# Side-chain preferences at the surface of a DUF177 protein

A proline, set in a loop between a histidine and a glycine, is the most distinctive residue of the site examined here. It belongs to a bacterial DUF177 domain-containing protein, the target of a helical minibinder of 94 residues. All structures and effects on binding are computed, not measured.

Target sequence: MKRDDLLDLNDVLQHPGRQLAVDISTELPEEADVDLIRPLEGYLEAVSTGNLLLITGKFSTKAVLECARCSGPLESEVEFEIDEQFPVEGIPSSLSPQDSARVVPDEPFELFEGNVLLVENLLRQGLLLAMPIQALCEFGWEGECPQAAALAAKRRDSSAGRPEFESLSNLLNREDDAT

Starting binder: LEEALFRYALERNELMLERYPGDPDVRRAYEIAKEVYAERRSASEEWLEERLRELAPIAENERVQDFYSILDDVLNQRRRAREAREAGRRGRGQ

Folding the sequences together gives this model.
Amino acid sequence: MKRDDLLDLNDVLQHPGRQLAVDISTELPEEADVDLIRPLEGYLEAVSTGNLLLITGKFSTKAVLECARCSGPLESEVEFEIDEQFPVEGIPSSLSPQDSARVVPDEPFELFEGNVLLVENLLRQGLLLAMPIQALCEFGWEGECPQAAALAAKRRDSSAGRPEFESLSNLLNREDDAT
Amino acid sequence: LEEALFRYALERNELMLERYPGDPDVRRAYEIAKEVYAERRSASEEWLEERLRELAPIAENERVQDFYSILDDVLNQRRRAREAREAGRRGRGQ
Repeated sequence: MKRDDLLDLNDVLQHPGRQLAVDISTELPEEADVDLIRPLEGYLEAVSTGNLLLITGKFSTKAVLECARCSGPLESEVEFEIDEQFPVEGIPSSLSPQDSARVVPDEPFELFEGNVLLVENLLRQGLLLAMPIQALCEFGWEGECPQAAALAAKRRDSSAGRPEFESLSNLLNREDDAT
Repeated sequence: LEEALFRYALERNELMLERYPGDPDVRRAYEIAKEVYAERRSASEEWLEERLRELAPIAENERVQDFYSILDDVLNQRRRAREAREAGRRGRGQ
């Protein structure tokens, strides 16, 4: 398990105002269902107010998408920010250790194991929300896209004059032989 | 961020005063925390340094240490930010 995947926030949680900053570079696990041209890179900063854990950061990468019109590969710069707040319970640096500060987990999303942040889960969420729902190349829906034109030409050529016509002729010959 | 930390410091010192009403250090720290929160949007670095100096004689009291640490951390963050701006200006020179 890589250190960049886990970020222990216990010291931050026990000392409100103490900042933690880390630089992160990750390719994300394949279950992210995203093709990255370069690693997802950025930083995270964490600080506790005593009642809230604040996690902020900025990330960027370049991903391969498909144009919604022509299905061609499309390189897209993706940038997003992390700006998350998580409730904190307990007393920071409590004299009774069982009462010490702890983050309240978000039940549907597994972002924490105790006071440890699962970094790639957080980043996967941010990346997916930042990706366009419908990606289009520079030609958009209305422009003269060479790839869209090529696809249309290919389909006409395939329908009108391909060797498939000749293959059909061969099938007709076989029918004569068969019967 | 600073405003939220000053609010927490005030709330923590209110709790300490409630638990230890006879401790003069706790009373003093509470009065300072009130002033810091009241000035949260206008406090200069120098003003906050003076508040930290007022806390220093009682910072060995474990009931005050959390507040001292918060204020010290805020000041260190401000100093780092100022130094980064000054380094940026010098980097533009020859």

Each round makes substitutions in the baseline, the best binder so far, and compares the variant with it.

## The binder's amino-terminal end

Round 1 tests L5R/E62M, adding a charge to the first helix and removing one from a loop. Computationally, this binder compares unfavorably with the baseline. Neither it nor the starting design can be placed reliably on the target, so contacts cannot explain the difference.

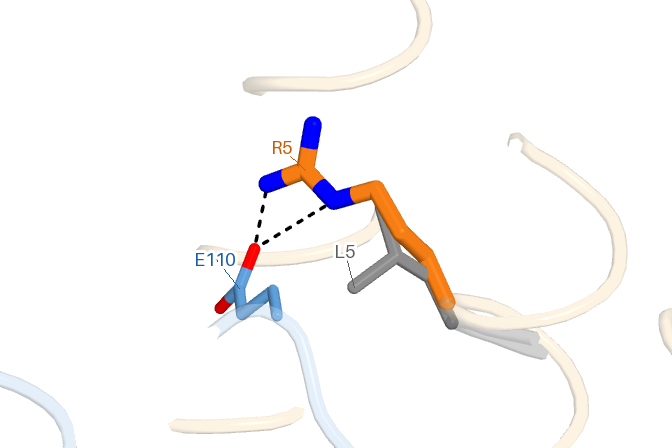
L5R is shown with target E110, the old binder laid onto the new pose, with the old side chain gray, the new one orange and target residues blue. In every panel, a dashed line is a polar contact in that particular model; a bond that most other predictions lack is treated as absent in the text.

Round 2 puts an aromatic ring in the first helix and a positive charge in the fourth. Bearing L5F/Q77R, the binder is predicted to bind less strongly. Its position remains uncertain, and either substitution could be responsible.

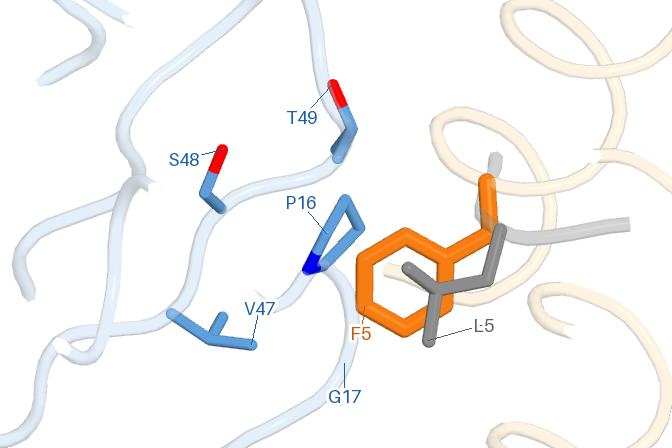
L5F is shown with target P16, G17, V47, S48 and T49.

Round 3 makes the first residue polar and a fourth-helix residue aromatic. According to the prediction, L1N/D66F leaves the binder about as good at holding the target. Binder N1 forms a backbone-to-backbone hydrogen bond with target P16, which needs no particular side chain, while F66 finds no lasting partner. The starting design remains the baseline.

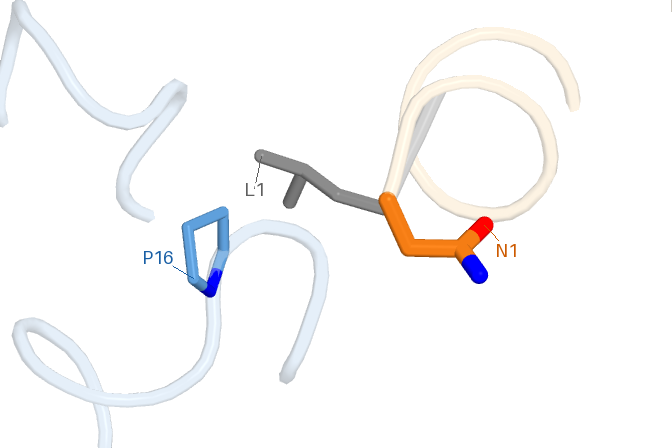
L1N is shown with target P16, the old binder overlaid on the new pose.

## Along the first and fourth helices

Round 4 alters two residues about a turn apart in the fourth helix. According to the prediction, the I70M/D73V variant binds worse than the baseline. A more flexible side chain at 70 and a small hydrophobic one at 73 yield no dependable arrangement to interpret.

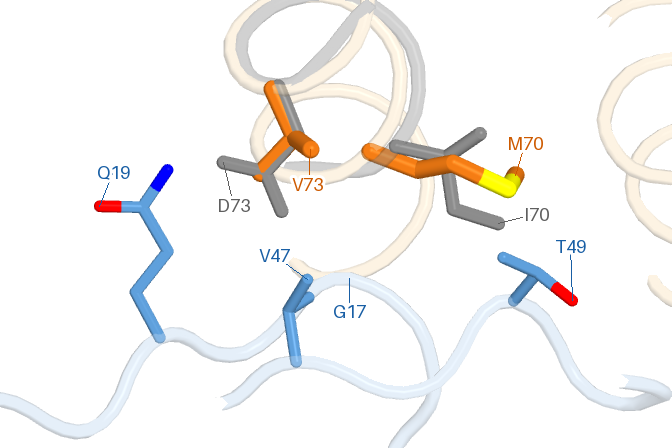
I70M and D73V are overlaid on the new pose with target G17, Q19, V47 and T49.

Round 5 makes the first helix more positive through L5R/E11Q. Its computed binding compares unfavorably with the baseline, and its placement is unresolved. Arginine at 5 has now fared poorly with two different partners, suggesting that charge is unwelcome there.

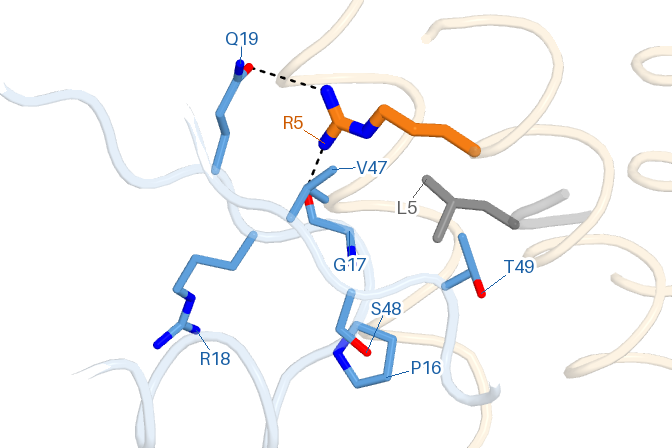
L5R appears with target P16 to Q19 and V47 to T49.

Round 6 pairs a small polar residue in the first helix with an aromatic one in a loop. Bearing L5S/E62F, the binder is expected to bind less strongly. Serine offers less nonpolar surface than leucine, but there are no trustworthy contacts to connect this with the decline.

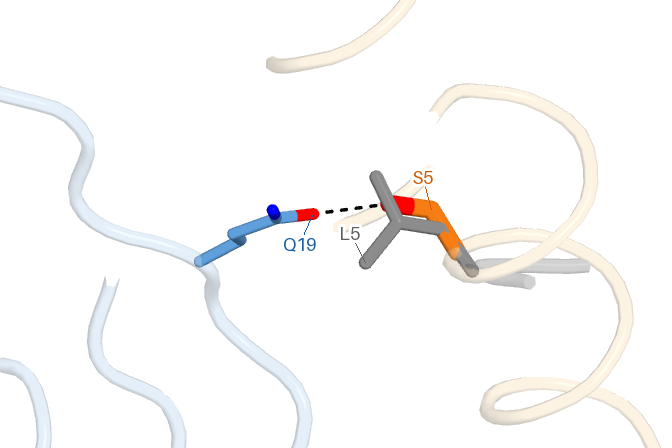
L5S is overlaid on the new pose with target Q19.

Round 7 changes the first residue and removes a ring from the first helix. In the prediction, L1M/Y8A makes the binder worse at holding the target. Tyrosine to alanine is the more drastic change, although the complex is too uncertain to assign it the loss.

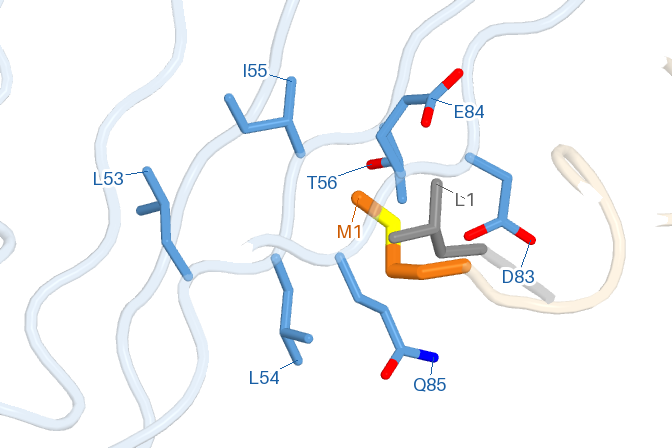
L1M is overlaid on the new pose with target L53 to T56 and D83 to Q85.

Round 8 changes both helices with L5I/D73P. This variant is predicted to bind worse than the baseline, again without a settled orientation. Proline lacks the amide hydrogen that helical bonding requires, so distortion of the fourth helix is one possible cause.

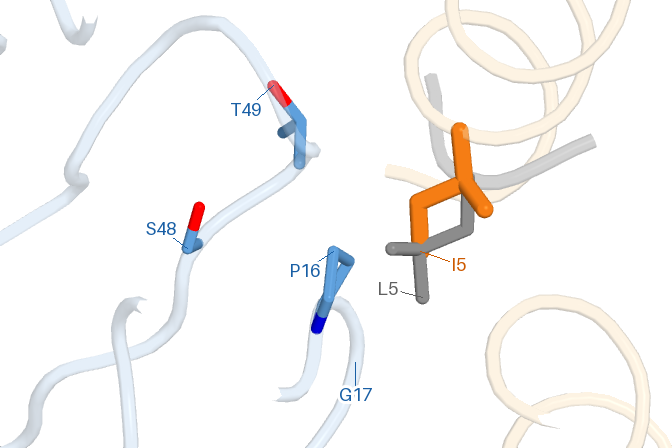
L5I appears with target P16, G17, S48 and T49.

Round 9 places leucine in the first helix and histidine in the fourth. Computationally, the binder carrying N13L/D73H compares unfavorably with the baseline. Its contacts are too doubtful to supply a reason, and the starting design stays in place.

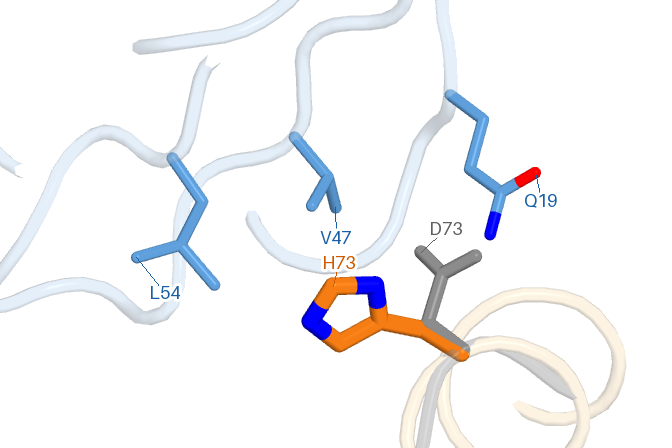
D73H is overlaid on the new pose with target Q19, V47 and L54.

Round 10 changes the middle and far end of the fourth helix. Bearing D73Y/R90G, the binder is predicted to bind far more strongly. Where the baseline had no reliable placement, binder Y73 now rests against target Q19, in a loop, and V47, in a strand. G90 makes no persistent contact.

A broad aromatic ring plausibly spans these two target residues better than aspartate, valine, proline or the smaller histidine. The contacts thus point to Y73, though a contribution from R90G cannot be excluded. Both substitutions enter the baseline.

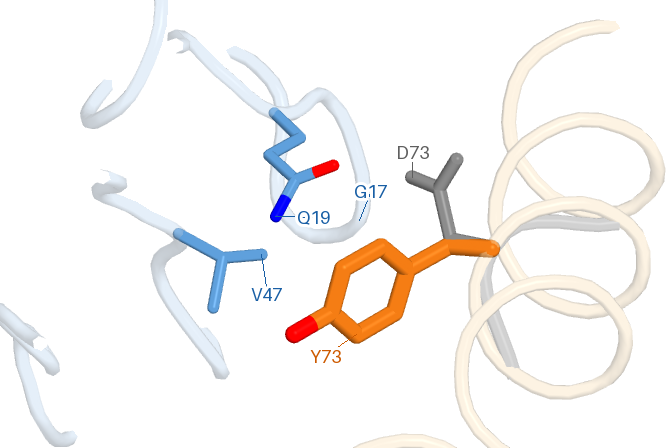
D73Y is overlaid on the new pose with target G17, Q19 and V47.

Round 11 returns to the amino-terminal end with L1K/L5F. According to the prediction, the pair makes the binder far better at holding the target. Binder L1 lay against target T49 and L54, whereas K1 keeps only L54. Binder L5 reached only T49, whereas F5 covers target V47, S48, T49 and L54. Elsewhere, binder Y8 gains contact with target P92, and binder S69 with target G17.

The phenyl ring seems to fill this largely nonpolar patch better than leucine, although its effect is not separated from that of K1. L5F was also part of the unfavorable pair in round 2, so its value may depend on Y73 or on the accompanying substitution. This variant becomes the baseline.

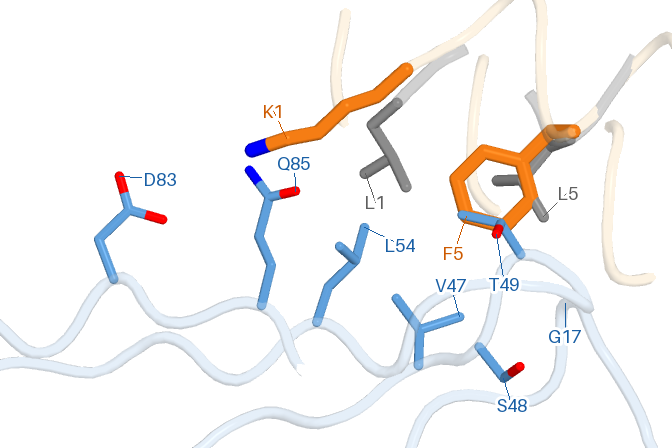
L1K and L5F appear with target G17, V47 to T49, L54, D83 and Q85.

## Facing the target's loops

Round 12 tests R19N/I70L, in the first and fourth helices. According to the prediction, the variant binds far worse than the baseline. Binder R19 donated a hydrogen bond to the backbone of target L95, while N19, presumably too short, has no stable contact. Binder I70 sat against target P16, but L70 meets G17 instead, and binder A4 loses target T49. The missing bond, the shifted packing or both could account for the drop.

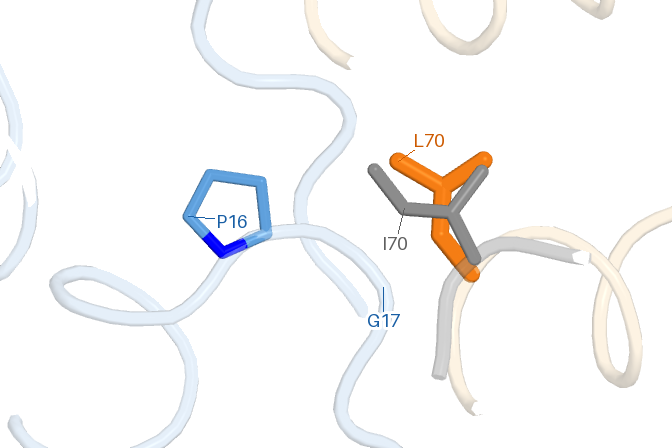
I70L is shown with target P16 and G17.

Round 13 removes a ring from the first helix and adds one to the fourth. Computationally, the binder carrying Y8I/S69Y compares very unfavorably with the baseline. Binder Y8 touched target P16, P92 and L95, bridging two loops, whereas I8 touches P16 and T49. Binder S69 fitted against target G17, while the bulkier Y69 lies against target R18. Isoleucine probably cannot span both loops, and tyrosine may be too large for a close approach to glycine, but the two effects cannot be separated.

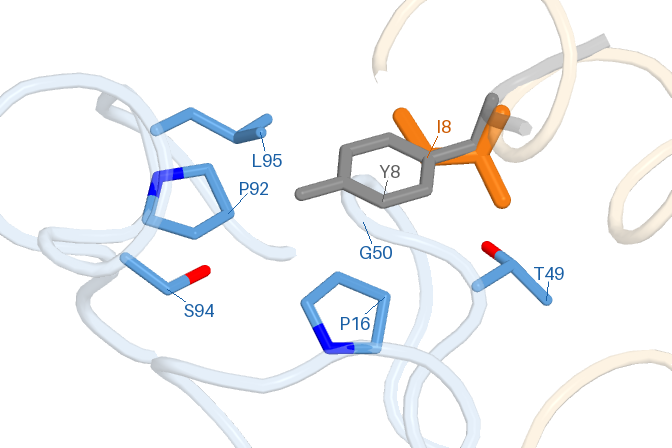
Y8I appears with target P16, T49, G50, P92, S94 and L95.

Round 14 makes the first residue aromatic and restores leucine at 5. Bearing K1Y/F5L, the binder is expected to bind less strongly. Binder Y1 adds target T49 to the L54 contact made by K1, but L5 touches only target P16 and T49, giving up V47, S48 and L54. Binder Y8 loses target P92 and gains a hydrogen bond to target S94, while binder R12 loses one to that serine and A4 leaves target T49. A ring at the terminus apparently cannot replace one held on the helix, and the baseline stands.

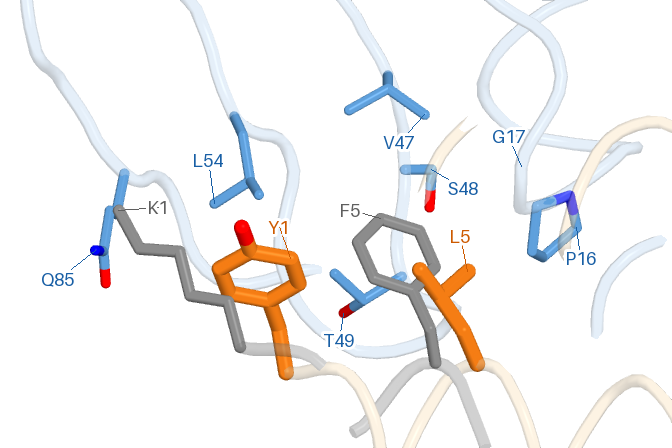
K1Y and F5L appear with target P16, G17, V47 to T49, L54 and Q85.

Round 15 removes a hydroxyl from the first helix and puts histidine in the fourth. In the prediction, Y8F/Q77H makes the binder far worse at holding the target. Binder F8 retains the tyrosine's contacts with target P16, P92 and L95. Binder Q77 only grazed target Q19, and H77 has no regular partner. Elsewhere, binder R12 again loses a hydrogen bond to target S94. The hydroxyl may help organize that polar region, but these modest changes do not fully explain so large a loss, and H77 may share responsibility.

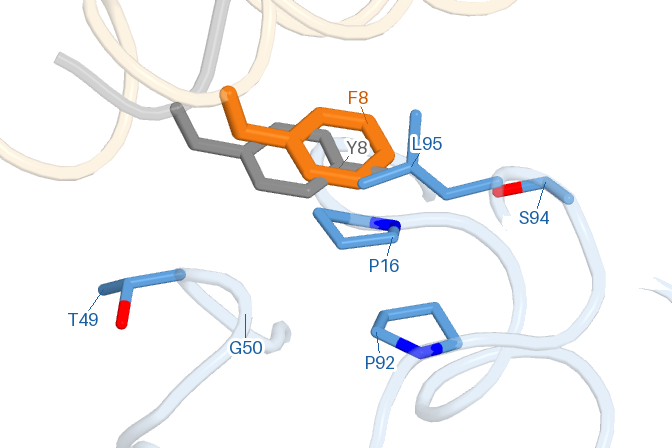
Y8F appears with target P16, T49, G50, P92, S94 and L95.

## The interface as a whole

The best design is that of round 11, carrying L1K/L5F/D73Y/R90G. It is predicted to bind far better than the starting design, and its interface is modelled with confidence.

Final binder: KEEAFFRYALERNELMLERYPGDPDVRRAYEIAKEVYAERRSASEEWLEERLRELAPIAENERVQDFYSILDYVLNQRRRAREAREAGRGGRGQ

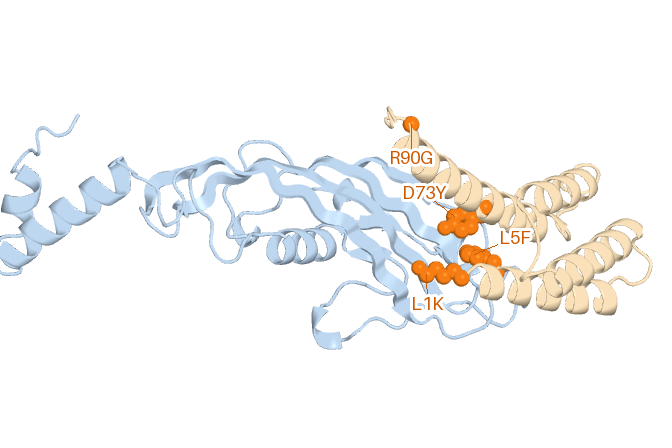
The final complex is shown with the target pale blue, the binder pale orange and the side chains that differ from the start as orange spheres.

The predictions favor aromatic side chains at three binder positions. F5 covers the target patch of V47 to T49 and L54, Y73 spans target Q19 and V47, and Y8 links target P16 to P92 and L95. Around these rings, binder K1 meets target L54, and binder A4, S69 and I70 fit against target T49, G17 and P16, respectively. A small residue appears to suit position 69, and isoleucine's branching position 70.

The favored design also supplies polar side chains of suitable reach and charge. Binder R12 and R19 hydrogen-bond to the target loop at S94 and L95, and binder L15 lies against that leucine. Binder D66 hydrogen-bonds to target H15 and S94 and forms a salt bridge with target R18, which also bonds to binder Q65. Binder R80 pairs with target E45.

The predictions disfavor variants with charged, small or aliphatic residues at 5, anything tried other than tyrosine at 8 or 73, bulk at 69, or a shortened residue at 19 together with leucine at 70. Because every substitution is tested in a pair, these preferences remain inferences about individual positions.